Biochemist: The target is the Activator of Hsp90 ATPase homologue 1/2-like C-terminal domain-containing protein from Actinomycetota.

Target sequence: MSTTTDLVVTRIFDAPRELVYRAFVDPDQLAAWFGPVGFSVPRDSVDIEAKVGGHQRFTMVSDADPAQASPIDATFTEVVENELLVGEQDISAVSSVEGAVMRLRVEFHDEPGGKTRLVLTQGPYAPEIEPMAREGWASSFTKLDTLLA

Starting minibinder sequence: SLEYEPLAQFQQILLMYAILLYRELGDVEAAIERFRERPKDYFKPFAIDVVVAHFRDYVRRERARQ

Predicted structure:
């Protein structure tokens, strides 16, 4: 009955996949780049154990309005070092879909020139919100470009 | 009070949508009415009420800065 969609983002980073992968699992690095422009992640909110059954926890805070703080609490379901991260966050408290989880899949592929092609899949989204989530990832990735430079 | 309930990541996206509607319409209640017209069978009513509470609090704080 509900119409949903998965977001797919592909982006080339000027860094080898080992470095791009590490940005997602190293707490110091994640805290330095994650979140769209105008948001930040306090380092002391980050707790990551990058293995199946481990968690990725952190809080994203608006720079302009610190009362806007959004905790993320995901569990890794697949981890292949330098190649793949898959995590799930239970969204049943907010979604009418029974047993709903927000799934995030990040693939890291070698690209010529020592670069990485990152493919990110996330969902389910209501179609009306998916474009805003897509824009949020694009904005966040401009900060990742800076971190990797 | 619902404005103290934490927002999940995608509820934060909904809050931004409400703020954009407010900027377009210039009226808090009109923005809330339009915001509630989205597909209701995806989000629980409580989750939407939490976003609305955060949005009202945002507007109150913005008006206080002026």
């Amino acid at each position: 009955m509900s119409t949903t969609t998965d977001l797919v983002v592909t982006r080339i980073f000027d860094a080898p996949r080992e470095l791009v992968y590490r940005a997602f699992v190293d707490p110091d690095q994640l805290a330095a780049w994650f979140g769209p422009v105008g948001f930040s992640v306090p380092r002391d909110s980050v707790d990551i154990e990058a293995k199946v059954g481990g968690h990725q926890r952190f809080t994203m805070v608006s720079d302009a309005d610190p009362a806007q703080a959004s905790p993320i609490d995901a569990t890794f379901t697949e981890v292949v070092e330098n190649e793949l991260l898959v995590g799930e966050q239970d969204i049943s408290a907010v979604s009418s879909v029974e047993g709903a989880v927000m799934r995030l899949r990040v693939e890291f592929h070698d690209e010529p020139g020592g670069k990485t092609r990152l493919v990110l899949t996330q969902g389910p989204y209501a179609p009306e919100i998916e474009p805003m989530a897509r824009e949020g990832w694009a904005s966040s990735f401009t900060k990742l470009d800076t971190l990797l430079a | 009070s619902l404005e103290y309930e934490p927002l999940a990541q995608f509820q934060q996206i909904l809050l931004m949508y409400a703020i954009l509607l407010y900027r377009e319409l210039g009226d808090v209640e009109a923005a809330i009415e339009r915001f509630r017209e989205r597909p209701k069978d995806y989000f629980k009513p409580f989750a939407i009420d939490v976003v609305v509470a955060h949005f009202r609090d945002y507007v109150r704080r913005e008006r206080a800065r002026q």

All structures and outcomes here are computed predictions, untested by experiment.

What happens when the binder's glutamine 9 and glutamine 12 both change to serine?

Structural biologist: The modelled interface deteriorates, so the starting design stays. In its first helix, Gln9 rests against target Ile72, while Gln12 meets target Phe39 and hydrogen-bonds to Ser70. The variant has no reliable placement. Serine may be too short to fill this surface, but neither substitution can be singled out.

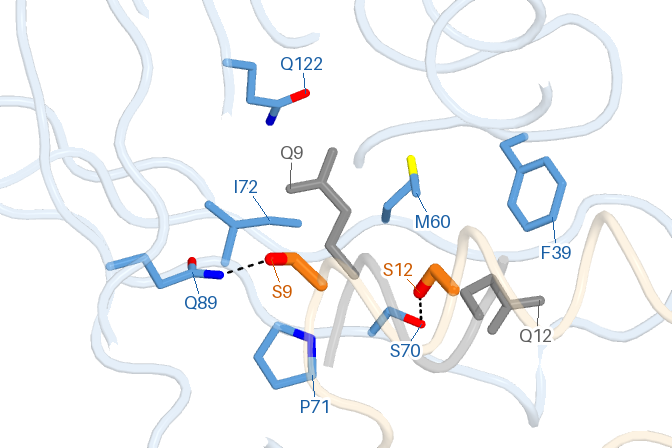
Glutamines 9 and 12 to serine near target Phe39, Ser70 and Ile72, with old side chains gray, new ones orange and target residues blue. The close-ups each come from a single predicted structure, whose polar contacts are dashed; the text follows the consensus of the predictions, so the two can differ.

Biochemist: What about aspartate 41 to histidine with arginine 61 to lysine?

Structural biologist: Predicted binding is about the same, and neither is kept. In the binder's second helix, His41 trades contacts with target Ser2 for a backbone hydrogen bond to Ser96. In the third, Lys61 preserves the salt bridge to target Asp65, as its positive charge would suggest.

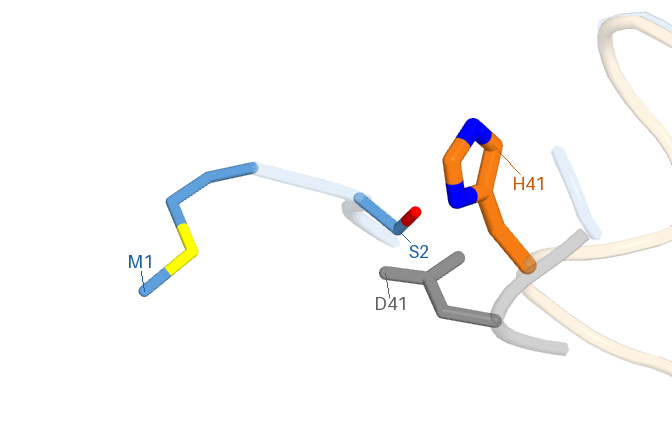
Aspartate 41 to histidine beside target Met1 and Ser2.

Biochemist: And methionine 16 to leucine with proline 39 to lysine?

Structural biologist: This pair is predicted to diminish binding and is dropped. Met16, in the binder's first helix, only grazes target Met132, and Pro39, in the second, only grazes target Glu128. The variant cannot be placed with confidence, which those faint contacts don't explain.

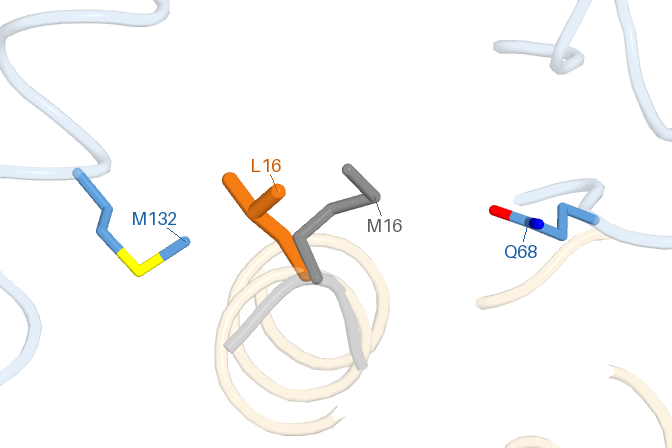
Methionine 16 to leucine, overlaid on the earlier pose near target Gln68 and Met132.

Biochemist: How does phenylalanine 10 to valine fare with aspartate 57 to arginine?

Structural biologist: The modelled interface improves greatly, making this the best design so far. Phe10, in the binder's first helix, lies against target Ile91 and Met102, whereas Val10 only skims that area. In the third helix, Asp57 has no lasting contact, but Arg57 forms a salt bridge with target Asp65. Binder Tyr4 and Ala8 also gain contacts with target Ala67 and Val94, respectively. Complementary charge may help, and the smaller valine may let the helix settle, but their contributions aren't separated.

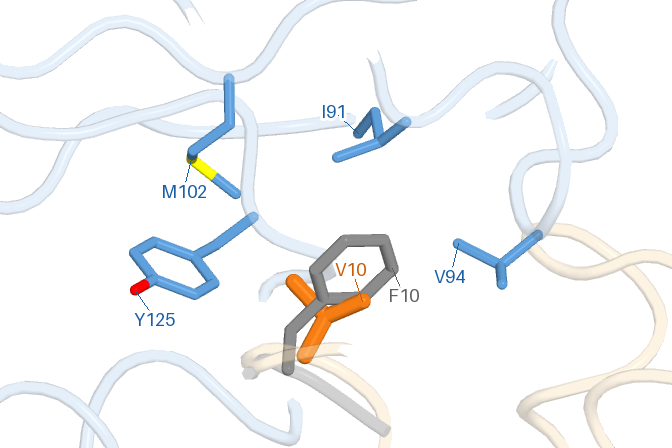
Phenylalanine 10 to valine among target Ile91, Val94, Met102 and Tyr125.

Biochemist: On that design, what does leucine 7 to serine do?

Structural biologist: It is predicted to diminish binding sharply, so leucine stays. In the binder's opening loop, Leu7 hydrogen-bonds through its backbone to target Ala69 and Ser70. Serine could offer the same bonds, yet no dependable arrangement emerges. The leucine side chain may therefore help hold the loop in position.

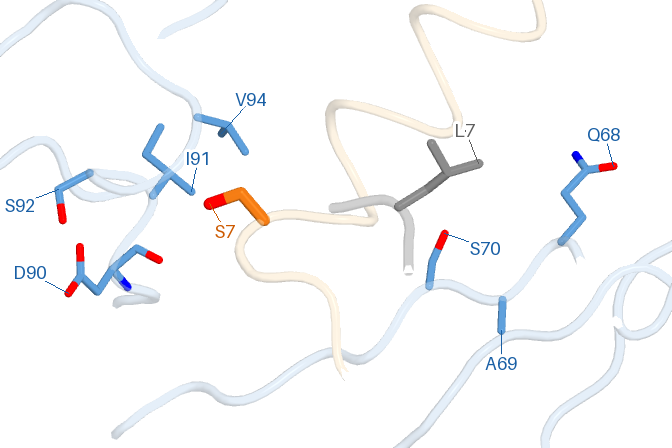
Leucine 7 to serine, overlaid on the earlier pose near target Ala69, Ser70 and Val94.

Biochemist: Suppose the substitutions are phenylalanine 43 to serine and lysine 44 to arginine.

Structural biologist: The modelled interface deteriorates severely, and both are discarded. In the loop after the binder's second helix, Phe43 lightly brushes the target. Its neighbor Lys44 lies along target Val94 and Ser95 and hydrogen-bonds to the backbones of Ser92 and Val94. The variant's position is uncertain; losing the ring or adding arginine's broader tip might unsettle this loop.

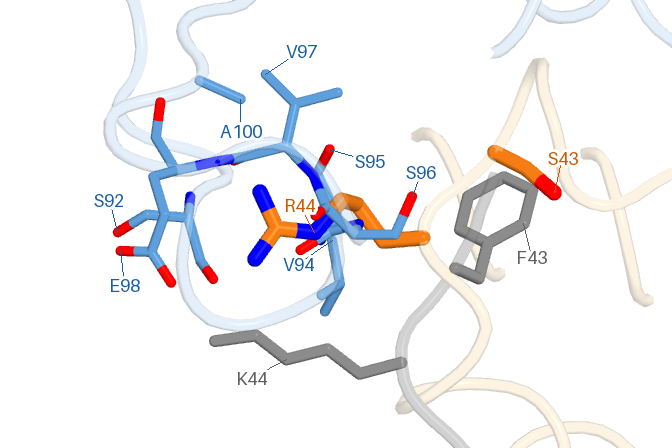
Phenylalanine 43 to serine and lysine 44 to arginine, overlaid on the earlier pose near target Ser92, Val94 and Ser95.

Biochemist: What comes of glutamine 12 to glycine with phenylalanine 43 to leucine?

Structural biologist: Expected binding hardly changes, so neither carries forward. Binder Gly12 gives up contacts with target Phe39, Gln68 and Ser70, while Leu43 settles against target Val94 and makes a backbone hydrogen bond to Ser96. Gains may offset losses, or the glutamine may matter less than its contacts suggest.

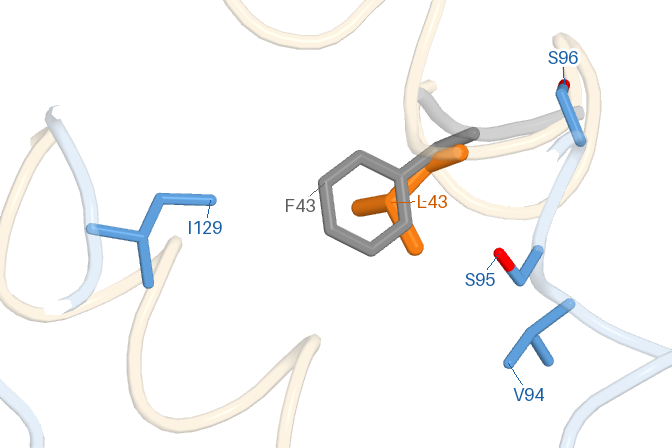
Phenylalanine 43 to leucine beside target Val94, Ser96 and Ile129.

Biochemist: And alanine 47 to valine with arginine 61 to tyrosine?

Structural biologist: Together they are predicted to diminish binding greatly, and are set aside. In the binder's third helix, Ala47 sits against target Val94, while Arg61 pairs with target Asp65 and hydrogen-bonds to the backbone of Ala64. No convincing complex emerges. Valine could crowd a tight spot and tyrosine removes a charge, but the cause is unresolved.

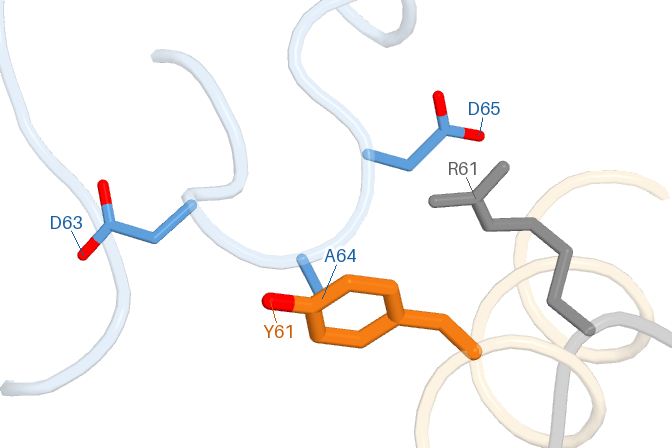
Arginine 61 to tyrosine near target Asp63, Ala64 and Asp65.

Biochemist: What about arginine 57 to alanine with arginine 61 to glutamate?

Structural biologist: The modelled interface deteriorates, so both arginines remain. Each forms a salt bridge with target Asp65, and neither replacement keeps a stable contact. The binder's opening loop also loses contacts with target Ala67, Ala69 and Pro71. Exchanging positive charge for negative beside an aspartate plausibly weakens the attraction.

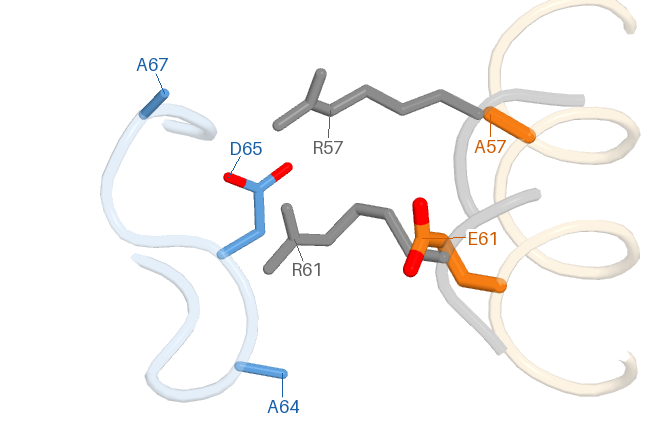
Arginine 57 to alanine and arginine 61 to glutamate near target Ala64, Asp65 and Ala67.

Biochemist: How about leucine 7 to phenylalanine with glutamine 12 to valine?

Structural biologist: Predicted binding diminishes steeply, and the pair is rejected. The binder shifts: its Phe7 meets target Val94, without the backbone bonds to Ala69 and Ser70. Its Val12 touches target Phe39 and Met60 but cannot replace glutamine's hydrogen bonds to Gln68 and Ser70. The new nonpolar contacts apparently don't compensate for the displaced loop.

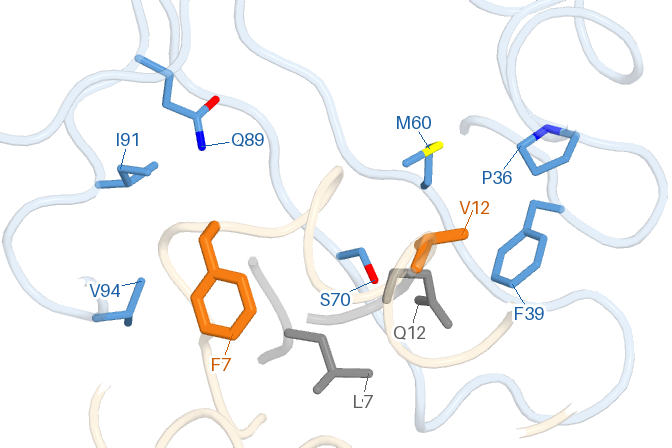
Leucine 7 to phenylalanine and glutamine 12 to valine among target Phe39, Met60, Ser70 and Val94.

Biochemist: What does tyrosine 42 to serine do?

Structural biologist: The modelled interface holds about level, and tyrosine stays. At the end of the binder's second helix, Tyr42 contacts target Ser2, Thr3, Thr4, Ala126 and Pro127. Serine loses these but keeps the backbone hydrogen bonds to target Ser96, suggesting that the main chain matters more here than the ring.

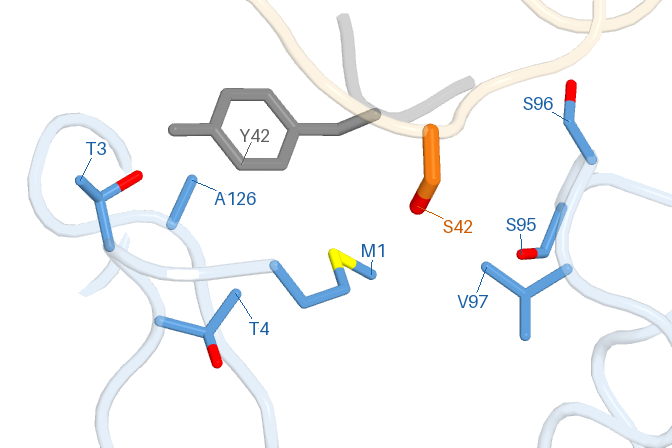
Tyrosine 42 to serine near target Thr3, Thr4, Ser96 and Ala126.

Biochemist: And leucine 14 to alanine with leucine 20 to arginine?

Structural biologist: This variant is predicted to boost binding strongly and becomes the best design so far. Both positions lie in the binder's first helix. Arg20 keeps leucine's contact with target Met132 and adds a salt bridge to Glu135. Ala14 retains little of leucine's contact with target Ile129, while binder Tyr17 moves from target Met132 to Glu128 and Ile129. Arginine's long stem and charged tip seem suited to this edge, though room freed by alanine may also contribute.

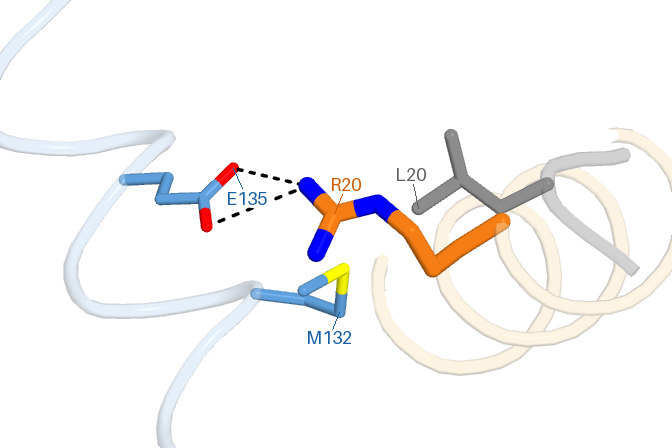
Leucine 20 to arginine beside target Met132 and Glu135.

Biochemist: From there, what about arginine 61 to methionine with arginine 65 to glutamate?

Structural biologist: There is little change in predicted binding, and neither is adopted. Binder Met61 still touches target Asp65 but loses the salt bridge and the hydrogen bond to Ala64. Further along that helix, Glu65 loses arginine's faint contact with target Ala64. Binder Arg57 may supply enough positive charge here.

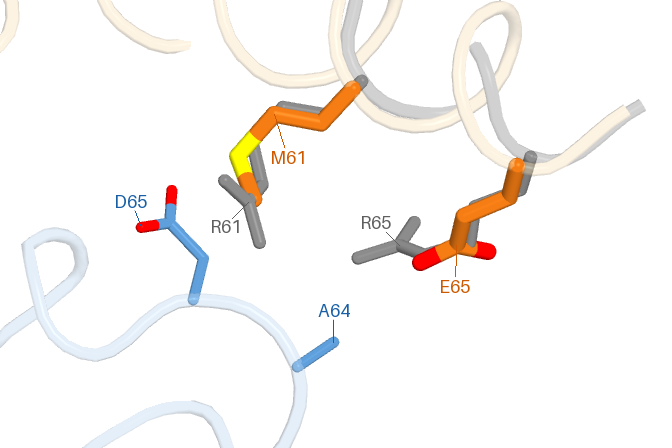
Arginine 61 to methionine and arginine 65 to glutamate near target Ala64 and Asp65.

Biochemist: What happens with glutamine 66 to arginine?

Structural biologist: The modelled interface is essentially unchanged, so glutamine remains. This is the binder's terminal residue, and neither side chain engages the target consistently.

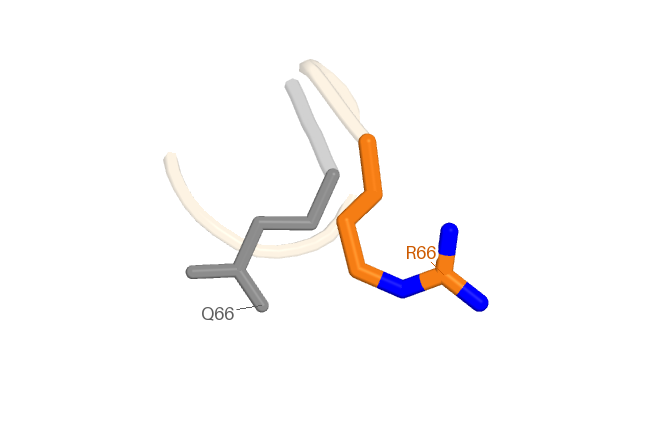
Glutamine 66 to arginine, with no target residue close enough to show.

Biochemist: And proline 39 to methionine?

Structural biologist: The modelled interface improves, and this becomes the best design so far. Binder Pro39 has no persistent contact, whereas Met39 reaches target Glu128 and Ile129. Binder Val10 also closes on target Met102 and Tyr125, although binder Tyr42 loses some contacts. A flexible nonpolar chain probably suits this patch. Simply removing proline may not suffice, given the earlier lysine variant, though that also changed position 16.

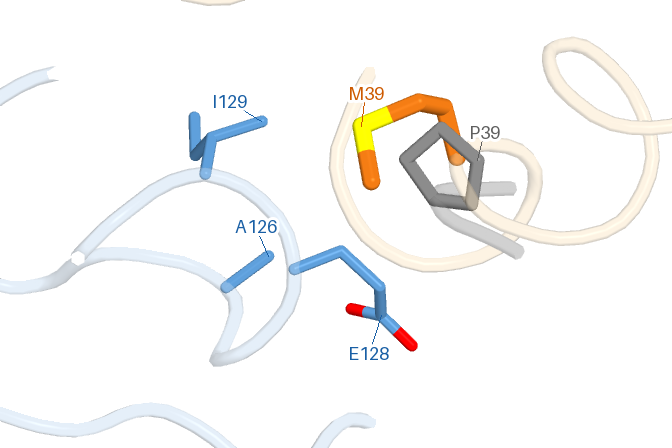
Proline 39 to methionine beside target Ala126, Glu128 and Ile129.

Biochemist: How does arginine 38 to glycine fare with tyrosine 42 to proline?

Structural biologist: A large loss of binding is predicted, so both are left out. In the binder's second helix, Arg38 leans on target Glu128, and Tyr42 bonds through its backbone to target Ser96. The variant finds no trustworthy placement. Unlike the tolerated serine, proline lacks a backbone amide hydrogen, and glycine can loosen a helix; either could be responsible.

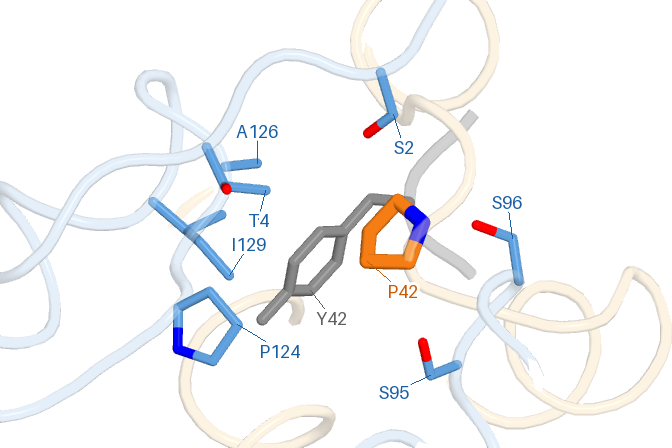
Tyrosine 42 to proline, overlaid on the earlier pose near target Thr4, Ser96 and Pro124.

Biochemist: What about methionine 16 to arginine with arginine 61 to histidine?

Structural biologist: Computed binding stays much the same, and neither is retained. Binder Arg16 keeps methionine's contact with target Met132 and adds a hydrogen bond to its backbone. Binder His61 loses the bonds to target Ala64 and Asp65, scarcely reaching the latter. The effects may cancel, or both may be small.

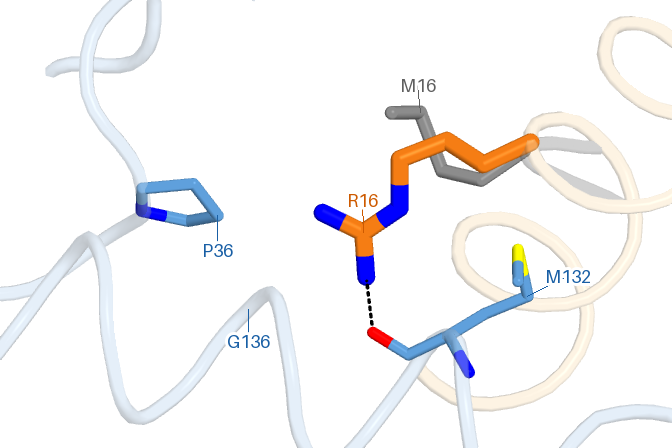
Methionine 16 to arginine near target Pro36, Met132 and Gly136.

Biochemist: Which design is best overall?

Structural biologist: The one carrying phenylalanine 10 to valine, leucine 14 to alanine, leucine 20 to arginine, proline 39 to methionine and aspartate 57 to arginine. Its interface is confidently modelled, and it is predicted to bind far better than the start.

Its sequence is: SLEYEPLAQVQQIALMYAIRLYRELGDVEAAIERFRERMKDYFKPFAIDVVVAHFRRYVRRERARQ

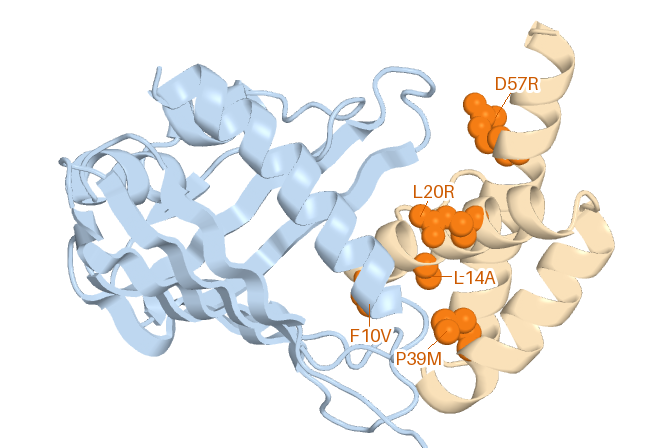
The whole complex, with the target pale blue, the binder pale orange and side chains that differ from the start as orange spheres.

Biochemist: What does this target want from a binder?

Structural biologist: The predictions favor a nonpolar center flanked by positive charge. Binder Val10, Ile13, Met16, Tyr17 and Met39 cover the target patch around Tyr125, Ile129 and Met132, with Met39 the only gain traced to a single substitution. Binder Arg20 pairs with target Glu135, and binder Arg57 and Arg61 with target Asp65. Smaller side chains at binder positions 10 and 14 are favored in combination with the new arginines.

Backbone hydrogen bonds also appear to carry the interface, from binder Leu7 to target Ala69 and Ser70, and from binder Tyr42 and Lys44 to target Ser96 and Val94. The predictions favor keeping the binder's leucine at 7 and, less certainly, glutamine at 9, a nonpolar residue at 43, lysine at 44 and a small alanine at 47. They disfavor serine at 7 and, on the evidence of paired substitutions, glycine at 38 with proline at 42, or stripping away the positive charge that faces target Asp65.